User: The target is the flagellar export chaperone FliS from Timonella senegalensis: MSYQNNRDEYLKNSVMSASPAALLIMLYDRAILDIRRAESAVETGNLHLVSGHLIHAQDIVTELTNSLDVTVWEGGAQLRALYLHLYSALLTANLTKSSEEMAECREILEELRVGWREAAAMGAGAPTHNGGGLGVG

The starting binder is a nanobody: QVQLQESGGGLVQAGGSLRLSCAASGYTSGIYLMGWYRQAPGKEREFVAAIFSSGRTFYADSVKGRFTISRDNAKNTVYLQMNSLKPEDTAVYYCAASVVSRGFTDYWGQGTQVTVSS

Modelled complex:
């Protein structure tokens, strides 16, 4: 587990210099890339490469879940449920080597990323708070 | 702000069906994800089903094959069709919406009681 802690620490250090939305978008981009690489490995007959890519995507989903648990507890119930589903679905996709199941996981991440990109565009110059005391959404 | 109003709960025998509705009003143009959660007495609120504005859906394992979430975009209303109900489905069911305005914000309905007797 120490190598996972070191990898998690590197990822955390890289992300701490970015805005909250930019942080999440970076993690989404990498998980999406991992899944695309797994899909490509299936298409090219390199099934031995799939597991490494999907496990890395699962690690990122775990980090997304942990970041949510640390920063936004009361406002993150739907997002946490999505991350738990993604973790399980990626595990299943790895066991079946199904590029269709991999694509479904990637599509969920892509939809969430659109939402975070829009949030980043709207929040550039103003603070935002989940359910804040000023009634600003 | 988004306001959510659930309806359709009630008492039903095991094996029966109910359809929950959740009508959204207010600043609905920013809603990109809606879902259903439930809370039984003494338990934590748990995920049931969710739907993206694109129409993509996902479900908790405990309800797959029995529950169906759907959306009527014209009415800003999300439905949960619950079939083959079991006593363990007894809970208060809450609708939630996630808004993409200035970060991640969830809005919640007041809840509707579902009681499955056997």
């Amino acid at each position: 587990m120490s190598y996972q802690n070191n990898r998690d620490e590197y990822l955390k250090n890289s992300v701490m210099s970015a805005s909250p939305a930019a942080l999440l978008i970076m993690l989404y981009d990498r998980a999406i890339l991992d899944i695309r690489r797994a899909e490509s490995a299936v298409e090219t007959g390199n099934l031995h490469l799939v597991s490494g890519h999907l496990i890395h995507a699962q690690d990122i989903v775990t980090e997304l879940t942990n970041s949510l648990d640390v920063t936004v507890w009361e406002g993150g119930a739907q997002l946490r449920a999505l991350y738990l589903h993604l973790y399980s679905a990626l595990l299943t996709a790895n066991l079946t080597k199904s590029s269709e199941e991999m694509a479904e996981c990637r599509e969920i991440l892509e939809e969430l990323r659109v939402g975070w990109r829009e949030a980043a565009a709207m929040g550039a110059g103003a603070p935002t708070h989940n359910g804040g005391g000023l009634g600003v959404g | 702000q988004v306001q959510l109003q659930e309806s359709g709960g009630g008492l039903v025998q095991a094996g029966g069906s109910l359809r929950l509705s959740c009508a959204a009003s207010g600043y609905t143009s920013g809603i990109y994800l809606m879902g259903w959660y439930r809370q039984a007495p003494g338990k934590e609120r748990e995920f049931v089903a969710a739907i993206f504005s694109s129409g993509r859906t996902f479900y908790a394992d405990s309800v797959k094959g029995r529950f169906t979430i759907s959306r009527d975009n014209a009415k800003n209303t999300v439905y949960l069709q619950m079939n083959s109900l079991k006593p363990e489905d007894t809970a208060v069911y809450y609708c939630a919406a996630s808004v993409v305005s200035r970060g991640f914000t969830d809005y919640w309905g007041q809840g509707t009681q579902v009681t499955v007797s056997s």

How does it sit on FliS?

Reply: The structures and binding changes here are computer predictions, not lab measurements. Numbering is sequential along each chain, with no antibody scheme.

The nanobody covers a mostly helical surface. Its L33, Y37 and A96 surround target Q78, which hydrogen-bonds to binder S98 and the backbone of binder G35. In CDR2, F52 lies against target E111 and L112, while S54 and R56 engage the acidic patch there. In CDR3, F104 rests on target L79 and W116.

This design is the baseline until a step improves on it, and only improvements are carried forward.

User: Is S101Y with T105P bad news for binding?

Reply: Yes, predicted binding is weaker. In CDR3, S101 grazes target A119 and M122, whereas the tyrosine finds no lasting partner. T105 has no steady contact, and the proline only brushes target G75. Binder F104 also loses target L79, so the pair may shift the loop.

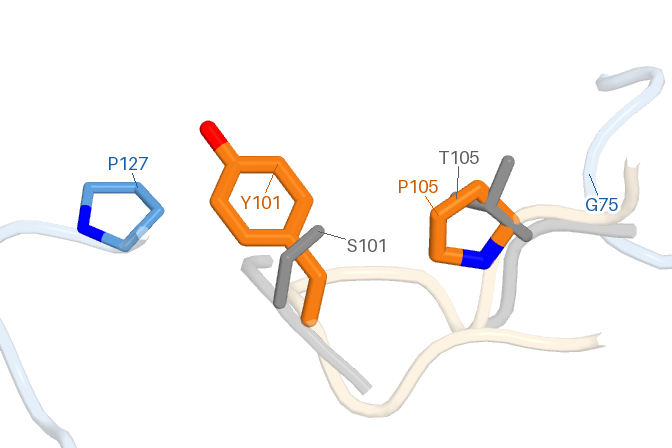
S101Y and T105P near target G75 and P127, with the old binder overlaid on the new pose (old side chains gray, new orange, target blue). Each close-up shows one of several predicted models, with close polar atoms joined by dashes; the text counts only contacts that most of the models share.

User: Does the G35Y, G103N variant bind more tightly than the baseline?

Reply: No, it is predicted to bind far less tightly. Binder G35 in CDR1 offers its backbone to target Q78, and G103 in CDR3 skims target A119. The variant cannot be placed reliably, so its contacts are unknown. Either glycine may provide room or flexibility that a larger residue removes.

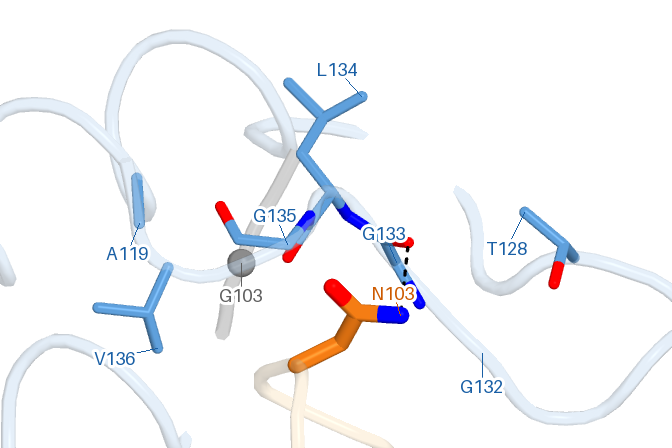
G103N with target residues including A119, T128 and L134.

User: Consider G35Q with R102I. Does it raise, lower or preserve binding?

Reply: It lowers predicted binding sharply. Binder G35 again gains a side chain beside target Q78, while R102 in CDR3, which lies against target T128, becomes hydrophobic. No dependable pose emerges. Position 35 is the common suspect, though neither step isolates it.

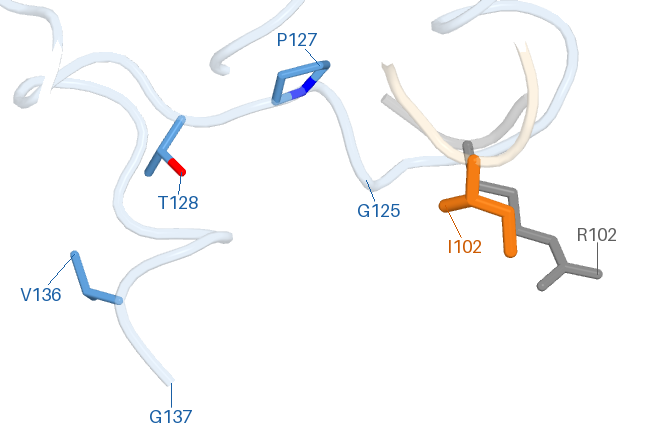
R102I with target residues including G125, P127 and T128.

User: True or false: L33R with F52Y would outperform the baseline.

Reply: False, it is expected to underperform badly. Binder L33 flanks target Q78, and binder F52 meets target E111 and L112. The variant's placement is uncertain, but burying a new charge or hydroxyl without a partner could be costly.

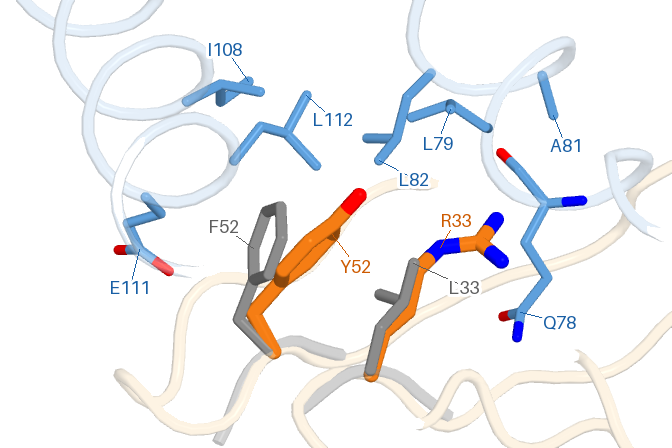
L33R and F52Y overlaid on the earlier pose, near target Q78, L82, E111 and L112.

User: Is F52W with Y107P bad news for binding?

Reply: Yes, very bad news in the prediction. No trustworthy pose remains. Tryptophan may be too bulky for binder F52's place against target E111 and L112. Binder Y107 has no steady target contact, but proline there could distort the end of CDR3.

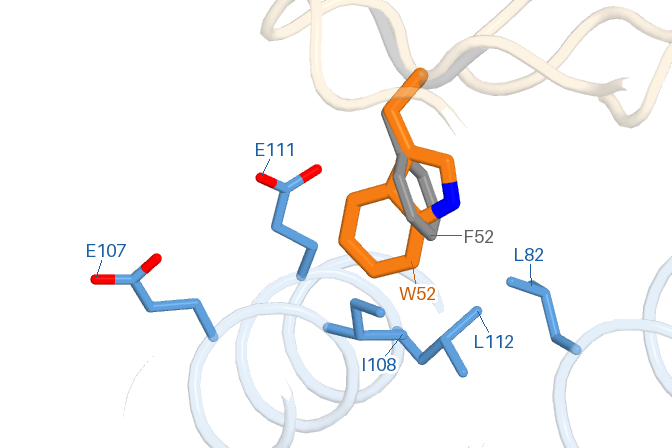
F52W overlaid on the earlier pose, near target L82, I108, E111 and L112.

User: Does G35P alone bind more tightly than the baseline?

Reply: No, modelled binding is far weaker, and the complex has no settled arrangement. Proline lacks the backbone NH that glycine can offer target Q78. Since tyrosine and glutamine at binder position 35 also accompany large losses, lack of space is a plausible shared cause.

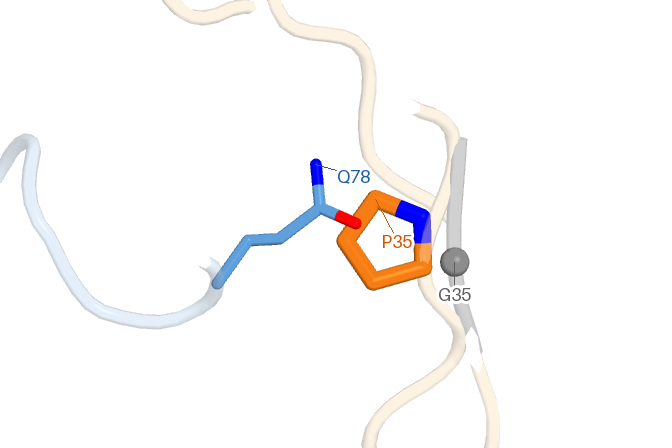
G35P overlaid on the earlier pose beside target Q78.

User: Consider R102N with F104T. Does it raise, lower or preserve binding?

Reply: It roughly preserves predicted binding, so the baseline stays. Binder position 102 trades target T128 for G125. Binder F104's packing against target L79 and W116 gives way to glancing threonine contacts with target W73, W116, A119 and P127. A new salt bridge from binder E44 to target R80 may offset the lost ring.

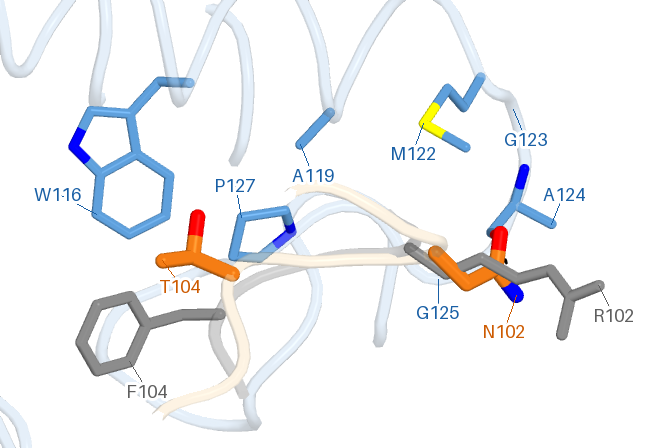
R102N and F104T near target W116, A119, G125 and P127.

User: True or false: R56E with D106Q would outperform the baseline.

Reply: False, it is predicted to fall far short. Binder R56 forms salt bridges with target E107 and E111, so a glutamate there would probably be repelled. D106 in CDR3 sits against target G75, and with no reliable pose, the glutamine's share is unclear.

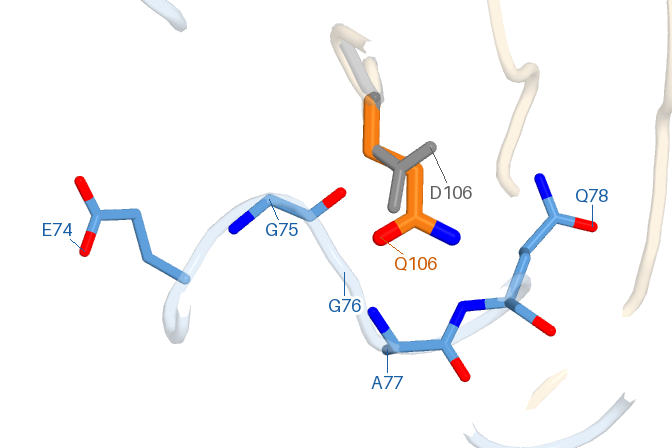
D106Q overlaid on the earlier pose, beside target E74 through Q78.

User: Is V100S with S101M bad news for binding?

Reply: No, it's good news: predicted binding improves, and both changes enter the baseline. In CDR3, V100 only leans on target E118 and A119, whereas serine hydrogen-bonds to E118. Binder M101 settles against target M122, which the old serine just grazed, and binder F104 gains target L112. A hydroxyl for an acid and a flexible hydrophobic chain for a methionine both make sense, though their contributions cannot be separated.

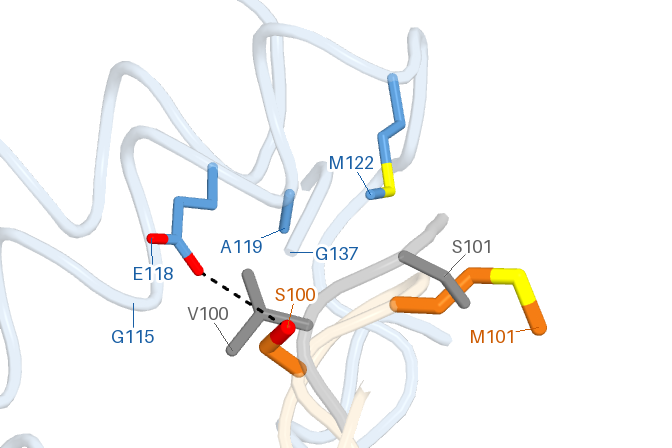
V100S and S101M near target E118, A119 and M122.

User: Does the S54D, R56H variant bind more tightly than this new baseline?

Reply: No, far less tightly by prediction, with no clear pose. Binder S54 hydrogen-bonds to target E111, and binder R56 pairs with target E107 and E111. Adding an acid while swapping arginine for a shorter, mostly neutral histidine probably mismatches this negative patch.

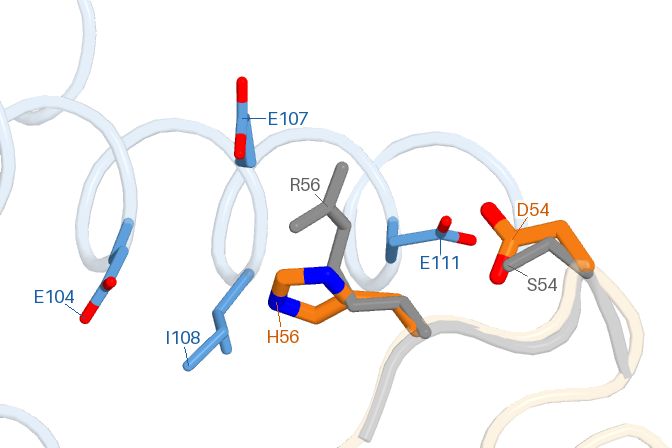
S54D and R56H overlaid on the earlier pose, near target E104, E107, I108 and E111.

User: Consider F52W with D106S. Does it raise, lower or preserve binding?

Reply: It lowers computed binding greatly. At binder position 52, tryptophan keeps target L82, E111 and L112 but loses I108. In the baseline, binder D106 hydrogen-bonds to the target backbone at E74, A77 and Q78; serine instead bonds to the G75 backbone and Q78 side chain. Binder F47, R56 and F58 also shift contacts. Both steps containing F52W fare poorly, but neither tests it alone.

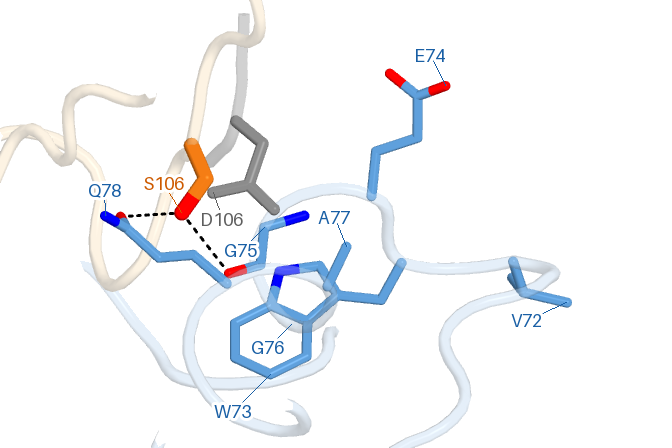
D106S beside target V72 through Q78.

User: True or false: R56I with S100G would outperform the baseline.

Reply: False, its predicted binding is much weaker, and its placement is unresolved. Isoleucine cannot make binder R56's salt bridges to target E107 and E111, and glycine lacks the hydroxyl that binder S100 offers target E118. Either loss could matter.

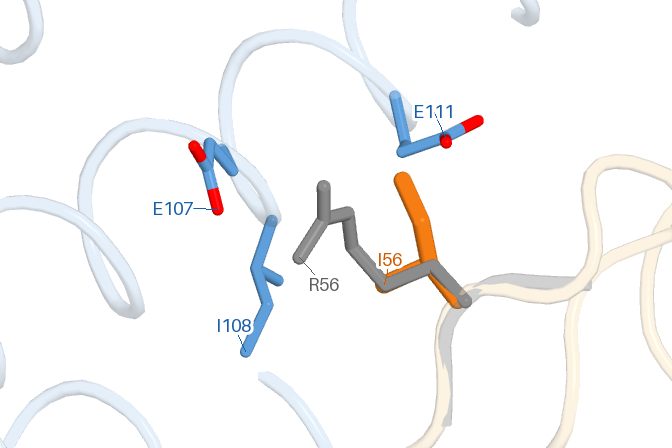
R56I overlaid on the earlier pose, near target E107, I108 and E111.

User: Is L33F with F58W bad news for binding?

Reply: Yes, the predicted loss is large. Binder L33 touches target Q78 and bonds to it through the backbone, while F58 in CDR2 rests on target L82 and H85. Both replacements are bigger, so crowding is plausible, though there is no reliable pose to show it.

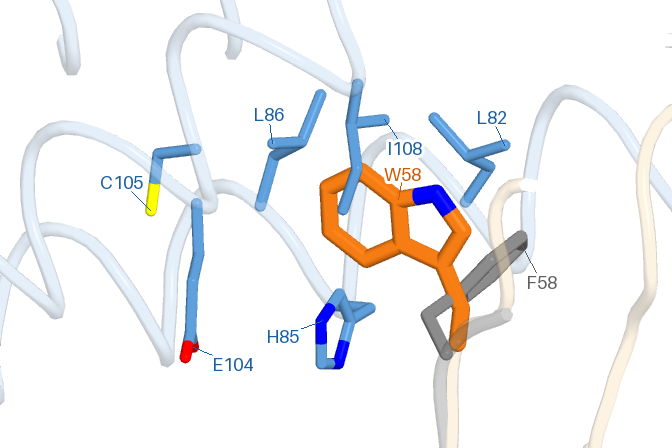
F58W overlaid on the earlier pose, near target L82, H85 and I108.

User: Does the R102T, D106N variant bind more tightly than the baseline?

Reply: No, it is predicted to bind about as tightly, and is not kept. Binder R102 only brushes target P127, and threonine similarly skims A124 and P127. Asparagine gives up binder D106's bonds to the target backbone but touches target G75 and hydrogen-bonds to Q78. Neither charge appears essential.

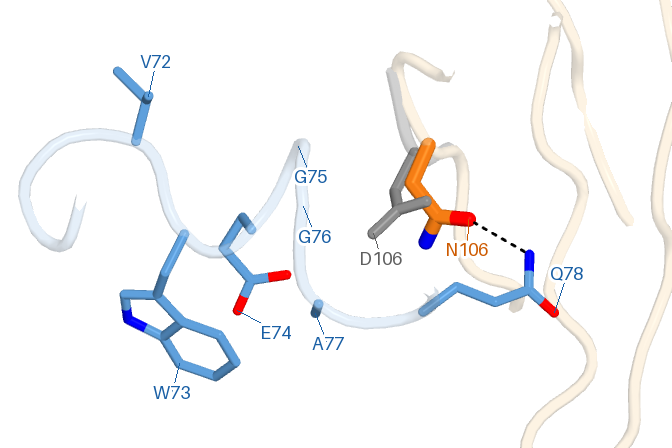
D106N beside target V72 through Q78.

User: Consider G30S with Y32H. Does it raise, lower or preserve binding?

Reply: It raises predicted binding, and both CDR1 changes join the baseline. Histidine keeps binder Y32's hydrogen bond to the backbone of target E111, while its packing moves from target E111 and G115 to V114 and G115. Binder position 30 has no steady contact either way. Target Q78 gains a hydrogen bond from binder D106 and loses one from binder Y37. These small shifts don't clearly explain the gain.

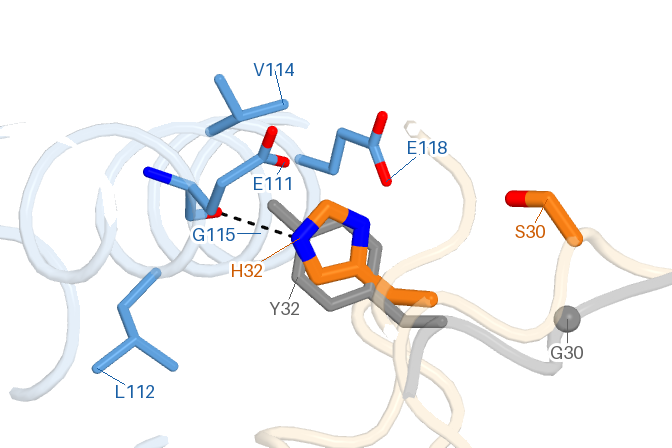
G30S and Y32H with target E111, V114, G115 and E118.

User: True or false: M34T with A96L would outperform this baseline.

Reply: False, it is expected to do far worse, and no credible pose appears. A96 in CDR3 sits against target Q78, where leucine may not fit. M34 in CDR1 scarcely reaches that glutamine, but this position usually points into a nanobody's core, so threonine could disturb the fold.

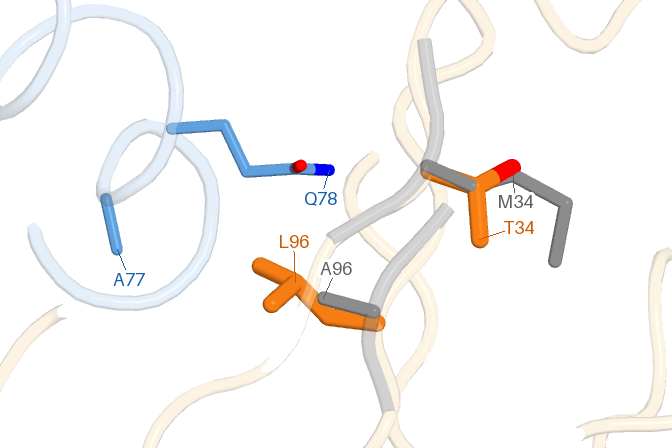
M34T and A96L overlaid on the earlier pose, near target A77 and Q78.

User: Is F58L with F104L bad news for binding?

Reply: Yes, modelled binding drops steeply. At binder position 104, leucine keeps target L79, G115 and W116 but loses L112. At binder position 58, it keeps target L82 and adds H85 and I108. Binder F52, S100 and D106 lose contacts, while Y37 regains its bond to target Q78. The rings may fill this surface better, but the earlier tie involving F104T cautions against blaming position 104 alone.

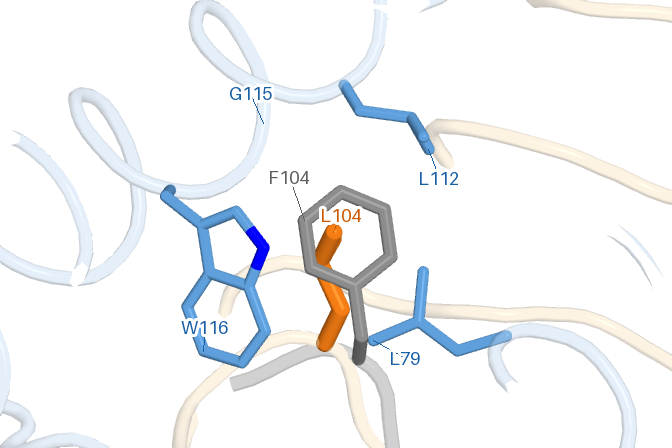
F104L among target L79, L112, G115 and W116.

User: Does the S98K variant bind more tightly than the baseline?

Reply: Yes, it is predicted to bind more tightly and becomes the baseline. In CDR3, S98 hydrogen-bonds to target Q78; lysine instead lies along target L79 and bonds to the backbone of target G75. Its long hydrocarbon stem and amine tip seem suited to a leucine near a backbone carbonyl.

The surroundings adjust too. Binder Y37 gains a bond to target Q78 and contact with A81, and binder E44 pairs with target R80. Binder L33's packing and G35's bond to target Q78 disappear, as does binder F52's contact with target L82.

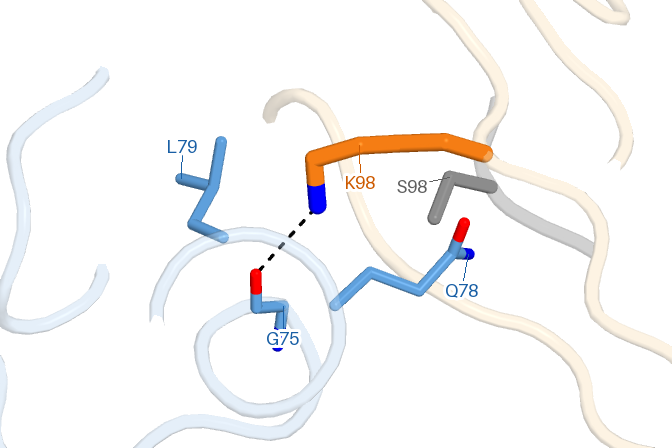
S98K near target G75, Q78 and L79.

User: Which design is best overall?

Reply: The one carrying G30S, Y32H, S98K, V100S and S101M, predicted to bind far better than the start: QVQLQESGGGLVQAGGSLRLSCAASGYTSSIHLMGWYRQAPGKEREFVAAIFSSGRTFYADSVKGRFTISRDNAKNTVYLQMNSLKPEDTAVYYCAAKVSMRGFTDYWGQGTQVTVSS

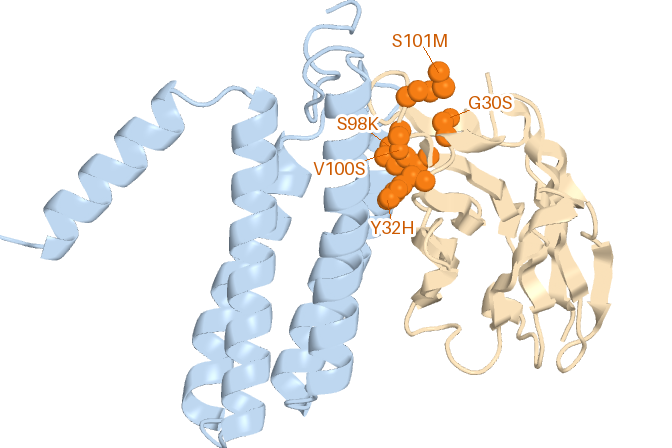
The final complex, with FliS pale blue, the nanobody pale orange and side chains that differ from the start as orange spheres.

User: What does this target want from a binder?

Reply: The predictions favor a close fit around target Q78, supplied by binder Y37, A96, D106, W108 and the A97 backbone. They favor keeping binder position 35 a glycine, probably for space, and placing lysine at 98 to reach target G75 and L79, the only gain traced to a single change.

The target's acids appear to suit hydrogen-bond donors and positive charges: binder S54 and R56 at target E111, binder K64 at target E104, and binder S100 at target E118. R56 no longer forms salt bridges in the final pose, so its value may go beyond charge.

Along the helices, the favored design keeps phenylalanines at binder positions 47, 52, 58 and 104, with H32 against target V114 and G115. Binder position 102 looks tolerant.

The predictions argue against acids facing the acidic patch, extra bulk at binder positions 33, 35, 52 and 96, resizing F58, and prolines late in CDR3. Apart from G35P, those warnings rest on paired changes, so each is tentative.